# Design review: a nanobody against a DUF2007 domain-containing protein

The target was a DUF2007 domain-containing protein from a Candidatus Aenigmatarchaeota archaeon.

Target sequence: MDAVFFIKKERYENIKNMLLSDDMVSRQSLDFRDNKVLGMENEGYYLKISGSKESIEKARKIIGSSGKELIGKEKELILKKINEQENDAVAGFGNIFG

Starting nanobody (numbered sequentially, not by an antibody scheme): QVQLQESGGGLVQPGGSLRLSCAASGRSFRIYNMSWFRQAPGKEREFVATANWISGKLFYADSVQGRFTVSRDNAKNTVYLQMNSLKPEDTAVYYCAINAEIPSGHVLRYWGQGTQVTVSS

In silico complex, binder last:
């Protein structure tokens, strides 16, 4: 199960540390990307989280008003851009495990 | 980029012990956490243990609590899983996974290839 969040630039370091220090959330697949690296205009970061429904719900609570969850076409666009960067095999392969 | 290599698996009798290692290698990266997962034949992958570099906390699945211990050697970018009092139900391929920051500022997930642990008389 995947979720995508936008995180405000000024909150990013705090939210990143909270997510990465949380027992349940931090053991999931977390993919944080700078908007500029994805070619997006808004300052901030995207998070892709792949994990359990419970872990995603906790991430949602931690992020709160510091960001927003992306849905629909906006979510699909960000996932597509992340996948395009992964196809270069620079940050590990999706096939390394599976 | 970051590569993970597990080692230390093998065949052991019930009640025995094994120590798994997971070595991270690559250029410039910062580890945020390392987790051990396992997958037995015909089962879904399950969480075993995690070490968190930010909180300093260690967490274990209920099924291994008190028998398994995670430790780390920061100088070698290596984490260990000490497995004691092994049972046949601990038989699985054991994988390590990390969340790590690379020089671009991205935080990414990396997986090892796995090491087989077999507990059988």
């Amino acid at each position: 199960m995947d979720a995508v969040f936008f995180i405000k630039k000024e909150r990013y370091e705090n939210i990143k540390n909270m997510l990465l220090s949380d027992d349940m959330v931090s053991r999931q697949s977390l993919d944080f990307r700078d908007n500029k690296v994805l070619g997006m205009e808004n300052e901030g970061y995207y998070l892709k989280i792949s994990g359990s429904k419970e872990s995603i719900e906790k991430a949602r609570k931690i992020i709160g008003s510091s960001g927003k969850e992306l849905i629909g076409k906006e979510k699909e666009l960000i996932l597509k851009k992340i996948n395009e960067q992964e196809n270069d095999a620079v940050a590990g392969f999706g096939n390394i495990f599976g | 980029q970051v590569q993970l290599q597990e080692s230390g698996g093998g065949l052991v009798q019930p009640g025995g012990s094994l120590r798994l290692s997971c070595a991270a290698s690559g250029r410039s990266f910062r580890i945020y956490n390392m987790s051990w997962f396992r997958q037995a034949p015909g089962k879904e992958r399950e969480f075993v243990a995690t070490a968190n570099w930010i909180s300093g906390k260690l967490f274990y699945a209920d099924s291994v609590q008190g028998r398994f211990t995670v430790s780390r050697d920061n100088a070698k970018n290596t984490v260990y899983l000490q497995m004691n009092s092994l049972k046949p139900e601990d038989t699985a391929v054991y994988y390590c996974a990390i969340n790590a920051e690379i020089p671009s500022g991205h935080v990414l997930r990396y997986w090892g290839q796995g090491t087989q642990v077999t507990v059988s008389s």

All structures were predicted, and every effect came from comparing computed interfaces rather than from measurement.

## 1. R109W

In the starting design, the first reference, R109 of CDR3 hydrogen-bonded to the backbone of target R27 and lay against target S29. Carrying R109W, the binder was predicted to bind less readily. The variant could not be placed reliably on the target. A rigid indole probably could not reproduce arginine's flexible reach to the backbone.

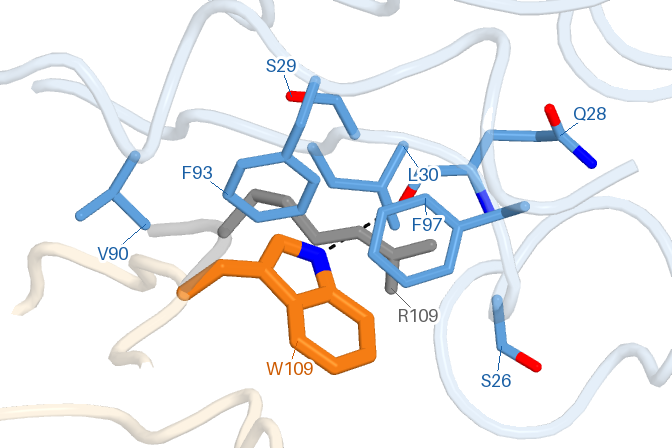
R109W near target Q28, S29 and L30, with the old side chain gray, the new one orange and target residues blue. The close-ups each come from a single predicted structure, whose polar contacts are dashed; the text goes by what most predictions agree on, which may be fewer bonds.

## 2. N52L

N52 in CDR2 formed hydrogen bonds with target S26 and the backbone of target L20. With N52L, the modelled complex seemed more loosely bound, and its geometry was uncertain. Leucine is close to asparagine in size but has no polar group, which suggested that the amide's hydrogen bonds mattered.

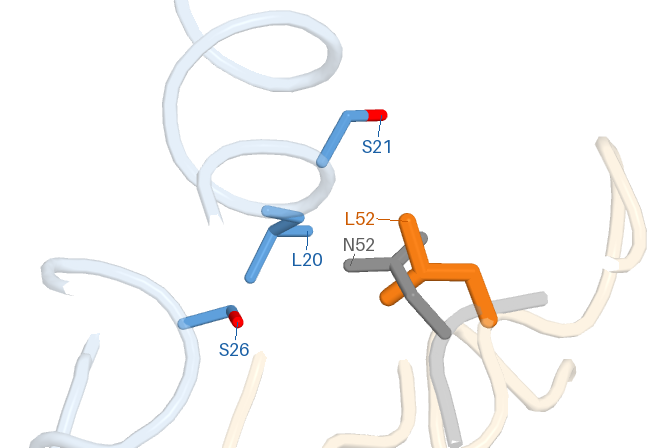
N52L beside target L20, S21 and S26.

## 3. I54N

I54 in CDR2 rested on L20 and S21 of a target helix. Once the binder acquired I54N, the complex was expected to be less stable. No dependable binding mode emerged, but a polar amide was likely a poor cover for the target's leucine.

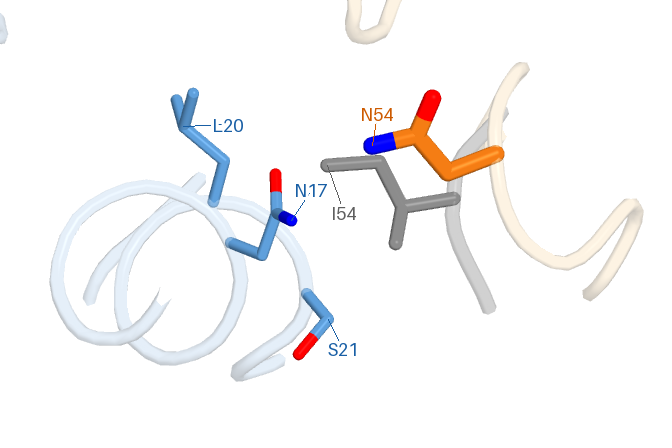
I54N laid onto the earlier design's pose, with target N17, L20 and S21.

## 4. H106L

H106 in CDR3 packed against target R33 and V37. Engineering in H106L made the binder a looser predicted partner. The leucine's contacts could not be assigned. Hydrophobic bulk alone apparently did not replace the flat, polar imidazole ring.

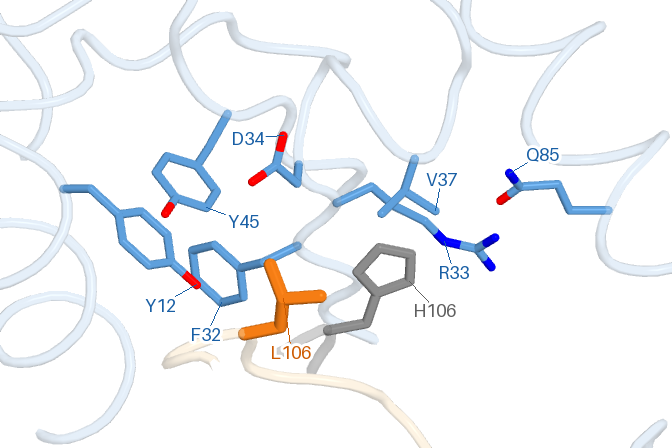
H106L among target F32, R33, D34 and V37.

## 5. K57R

K57 in CDR2 had no consistent contact with the target. Given K57R, the binder was predicted to bind more readily, and this variant became the reference. R57 lay against target D23 and formed a salt bridge with it. The longer side chain and broad guanidinium group probably engaged this loop carboxylate more steadily than lysine could.

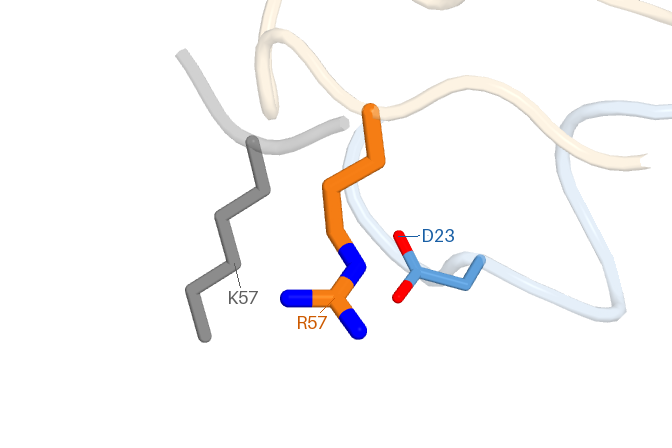
K57R with target D23.

## 6. Y32Q

Y32 in CDR1 leaned on target L20. With Y32Q, the computed complex seemed more loosely bound than the K57R reference. Q32 still touched target L20, and binder R109 gained a hydrogen bond to the backbone of target Q28, but binder I54 lost contact with target S21. The aromatic ring may have supported packing along this helix better than a flexible amide did.

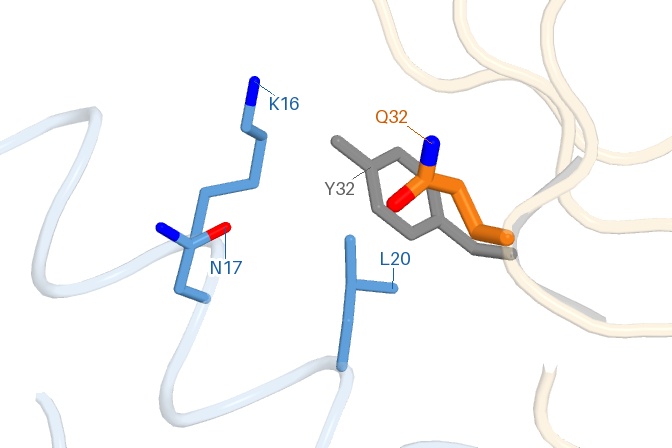
Y32Q alongside target K16, N17 and L20.

## 7. G105W

The backbone of G105 in CDR3 hydrogen-bonded to target Y12. When the binder took on G105W, the complex was predicted to be far less stable. The prediction did not settle on a trustworthy arrangement. The loop may have needed glycine's backbone freedom, or simply lacked room for an indole.

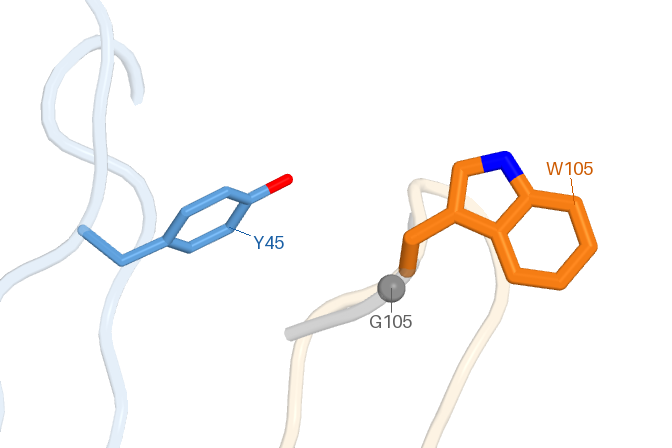
G105W with target Y45.

## 8. L108I

L108 in CDR3 only grazed target L30, D31 and R33. With L108I built in, the target was expected to find the binder a looser partner. Placement was uncertain, and leucine's faint contacts did not explain the loss. Branching closer to the backbone might have disturbed the loop.

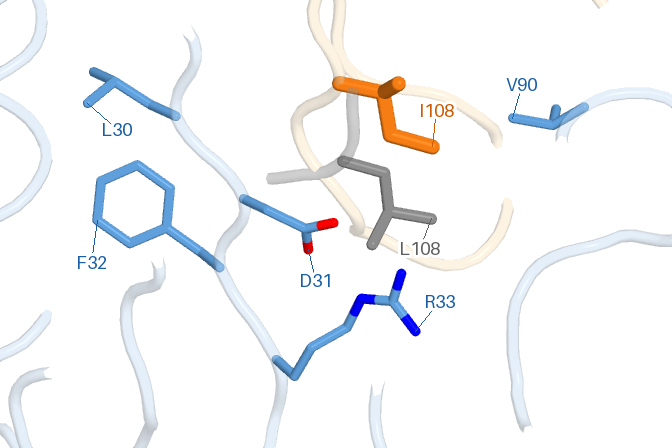
L108I near target L30, D31, F32 and R33.

## 9. E101D

E101 in CDR3 made a salt bridge with target K16. Bearing E101D, the binder was predicted to bind far less readily, with no reliable structure to inspect. Aspartate kept the charge but was one methylene shorter, so the position of the carboxylate probably mattered, either for reaching the target or for shaping CDR3.

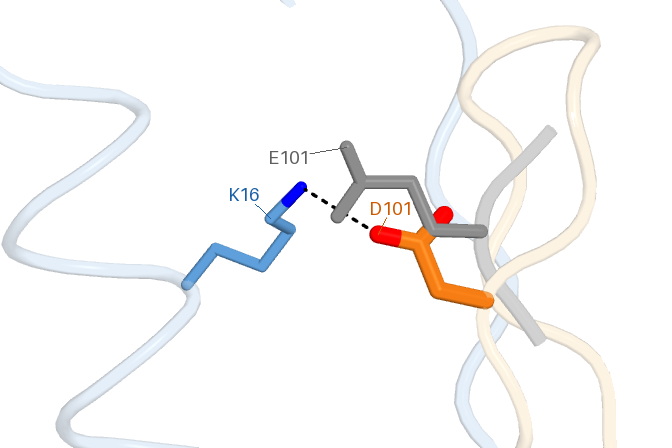
E101D with target K16.

## 10. N52E

Binder N52 still hydrogen-bonded to target S26 and the backbone of target L20. With N52E, the modelled complex seemed much more loosely bound, and its contacts were unresolved. Glutamate is longer and charged and, like leucine, cannot donate a side-chain hydrogen bond. Both results pointed to a need for a compact donor.

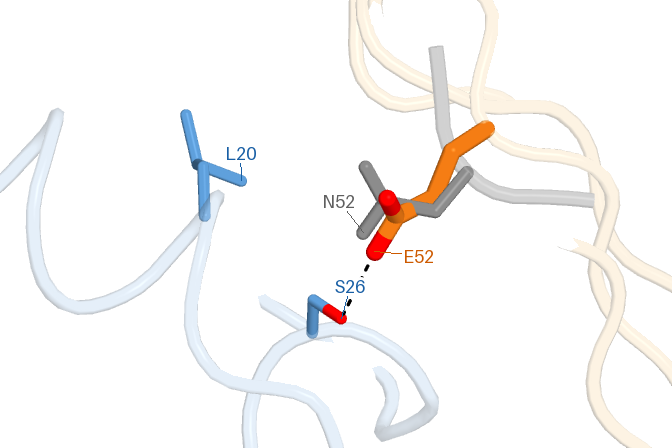
N52E beside target L20 and S26.

## 11. R109M

In the reference, binder R109 lay against target S29 and hydrogen-bonded to it. After the binder acquired R109M, the complex was expected to be far less stable. The binder's orientation was left in doubt. Methionine is long and flexible but lacks the guanidinium group, as did tryptophan, so that group's bonding or charge was the likely requirement.

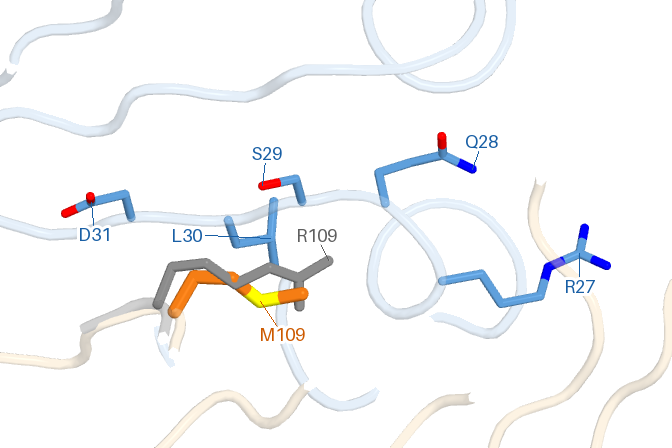
R109M along target residues R27 to D31.

## 12. H106S

Binder H106 touched target R33 and V37 and, in this reference, hydrogen-bonded to the backbone of target D34. Introducing H106S gave the target a looser predicted partner. No credible docking arrangement was found. Serine was polar but small, and leucine had been bulky but nonpolar, suggesting that the position needed both size and polarity.

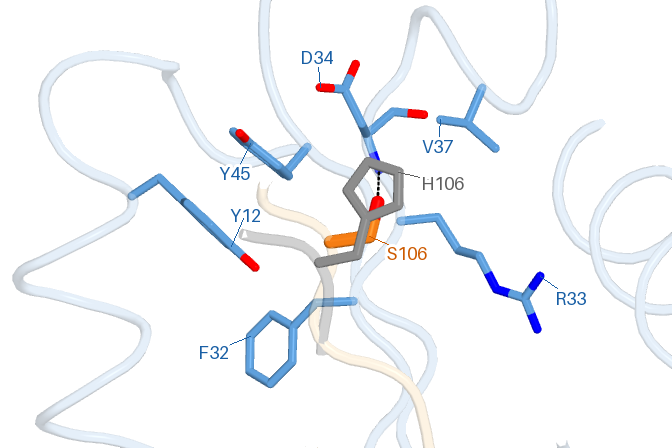
H106S among target F32, R33, D34 and V37.

## 13. L108R

Binder L108 made only glancing contact with target L30, D31 and R33. Carrying L108R, the binder was predicted to bind far more readily, and K57R+L108R became the reference. R108 formed a salt bridge with E86 on a target helix, while binder R109 gained a hydrogen bond to the backbone of target Q28. Arginine's length and charge apparently recruited a partner that neither leucine nor isoleucine could use.

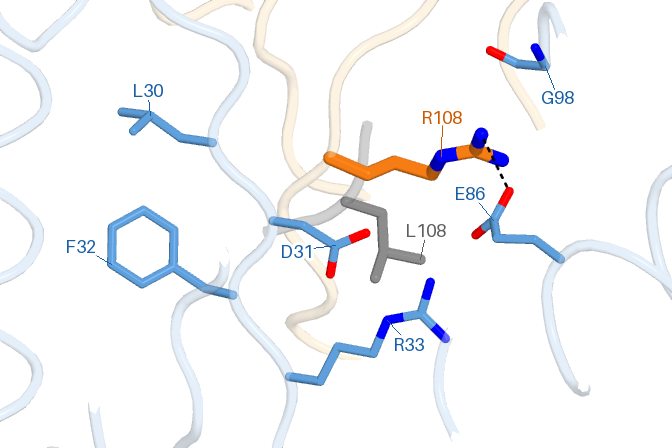
L108R with target L30, D31, R33 and E86.

## 14. H106S

In the K57R+L108R reference, binder H106 hydrogen-bonded to target D31 and R33 and packed against the latter. With H106S in this background, the computed complex seemed far more loosely bound. S106 merely brushed target F32 and R33. Binder Y32 gained packing and a hydrogen bond with target K16, evidently without making up the loss. Serine was probably too short to sustain histidine's contacts with the target strand.

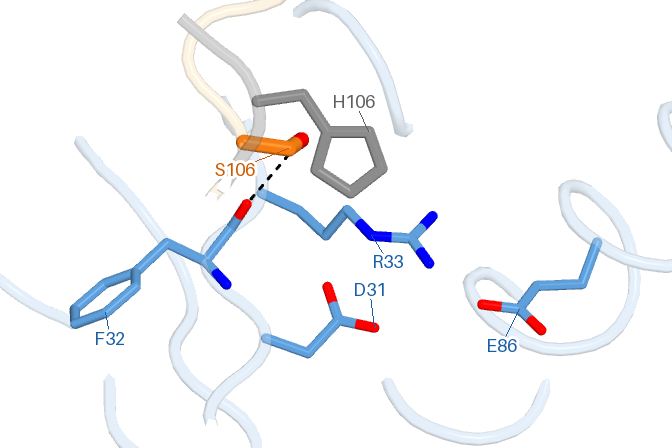
H106S with target D31, F32, R33 and E86.

## 15. F59I

F59 in CDR2 lay against target R27. Once the binder acquired F59I, the complex was predicted to be more stable, making K57R+F59I+L108R the reference. I59 packed instead against target D23, the salt-bridge partner of binder R57. The smaller, branched side chain may have fitted better beside that pair, although the exchange of contacts alone did not establish the cause.

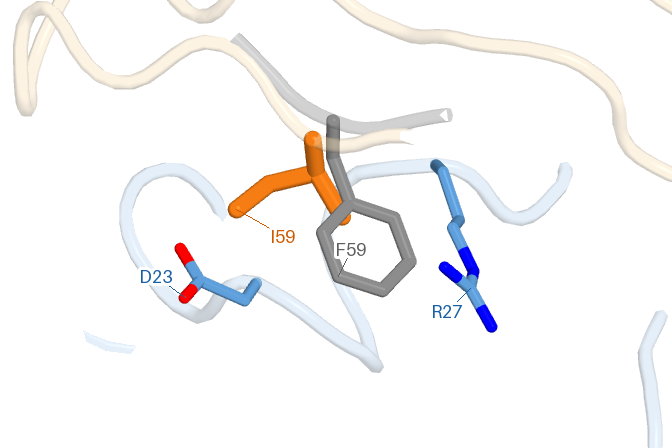
F59I with target D23 and R27.

## 16. V107I

V107 in CDR3 packed against target F32, and their backbones were hydrogen-bonded. With V107I engineered in, the binder was an essentially unchanged partner in the prediction, and the reference kept valine. I107 preserved both interactions and also touched target K16. Binder N99 gained contact with target L30, but binder E101 lost its salt bridge to target K16. The extra packing and the lost ion pair may have roughly cancelled.

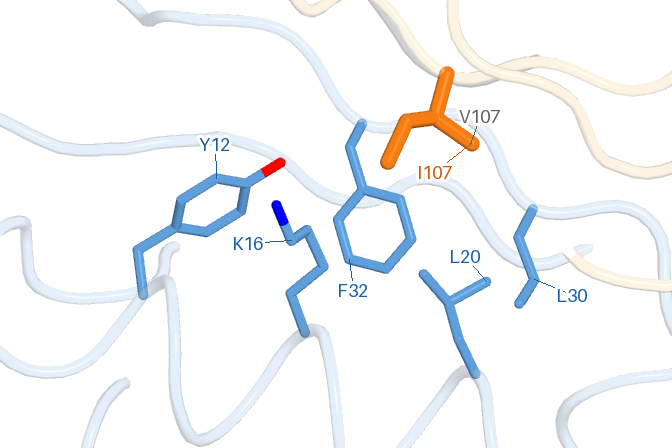
V107I among target K16, L20, L30 and F32.

## 17. I54V

Binder I54 covered target L20 and S21. Given I54V, the binder was predicted to bind about as before, and the mutation was not carried forward. V54 held both contacts, while binder S55 gained packing against target S21 and binder N99 against target L30. Set beside I54N, this suggested that nonpolar character mattered more than exact size.

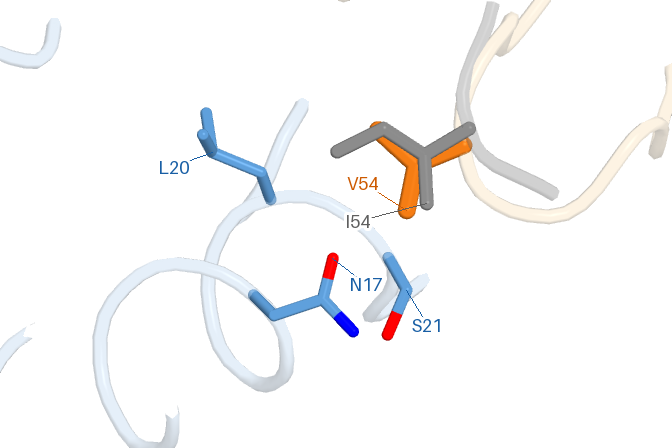
I54V beside target N17, L20 and S21.

## 18. Y32S

Binder Y32 still rested on target L20. With Y32S, the modelled complex seemed more loosely bound. S32 kept that contact, binder E101 also came against target L20, binder N99 met target L30, and the backbone of binder G105 bonded to target Y12. However, binder H106 lost its hydrogen bonds to target D31 and R33. As with glutamine, removing the ring altered contacts elsewhere, so tyrosine probably helped to seat the binder as a whole.

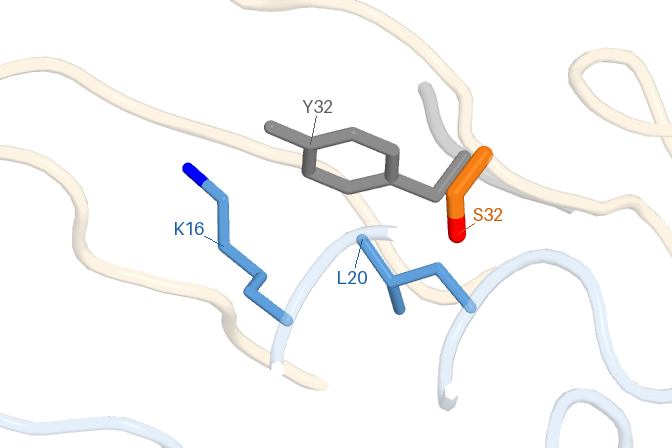
Y32S with target K16 and L20.

## The final design and what the target wants

The best design was K57R+F59I+L108R, which had a confidently modelled interface and was predicted to bind far better than the starting nanobody.

Final sequence: QVQLQESGGGLVQPGGSLRLSCAASGRSFRIYNMSWFRQAPGKEREFVATANWISGRLIYADSVQGRFTVSRDNAKNTVYLQMNSLKPEDTAVYYCAINAEIPSGHVRRYWGQGTQVTVSS

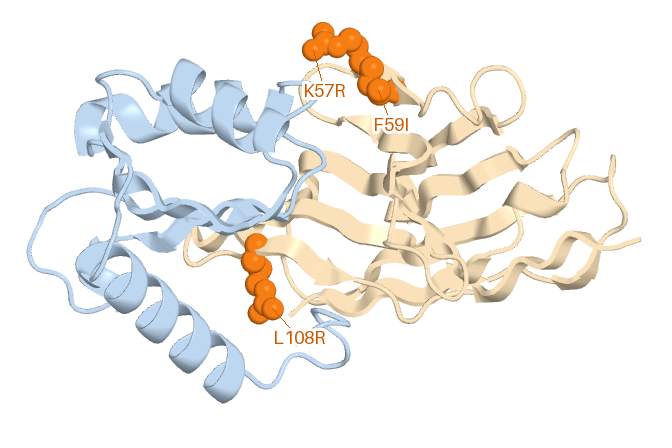
The whole final complex, with the target pale blue, the binder pale orange and the side chains of K57R+F59I+L108R as orange spheres.

The predictions favored arginine at loosely engaged binder positions within reach of target carboxylates. R108, paired with target E86, brought the largest gain, and R57 made a similar pair with target D23. At binder position 59, isoleucine packed against that same aspartate and was preferred to phenylalanine.

Along the target's S26 to R33 stretch, the predictions favored well-placed hydrogen bonds: a compact amide at binder position 52, histidine at 106 and arginine at 109. Binder V107 paired with the backbone of target F32, and isoleucine was tolerated there. Binder N33, F47 and N99 also contacted this stretch but were never varied. Toward the target helix spanning Y12 to S21, the preferred binder residues were tyrosine at 32, isoleucine or valine at 54, glutamate at 101 and glycine at 105.

In the binder, the predictions argued against replacing the hydrogen-bonding side chains at 52, 106 or 109 with hydrophobic ones, and against shrinking those at 32, 101 or 106. They also disfavored an acid at 52, a polar amide at 54, a bulky ring at 105 and isoleucine at 108.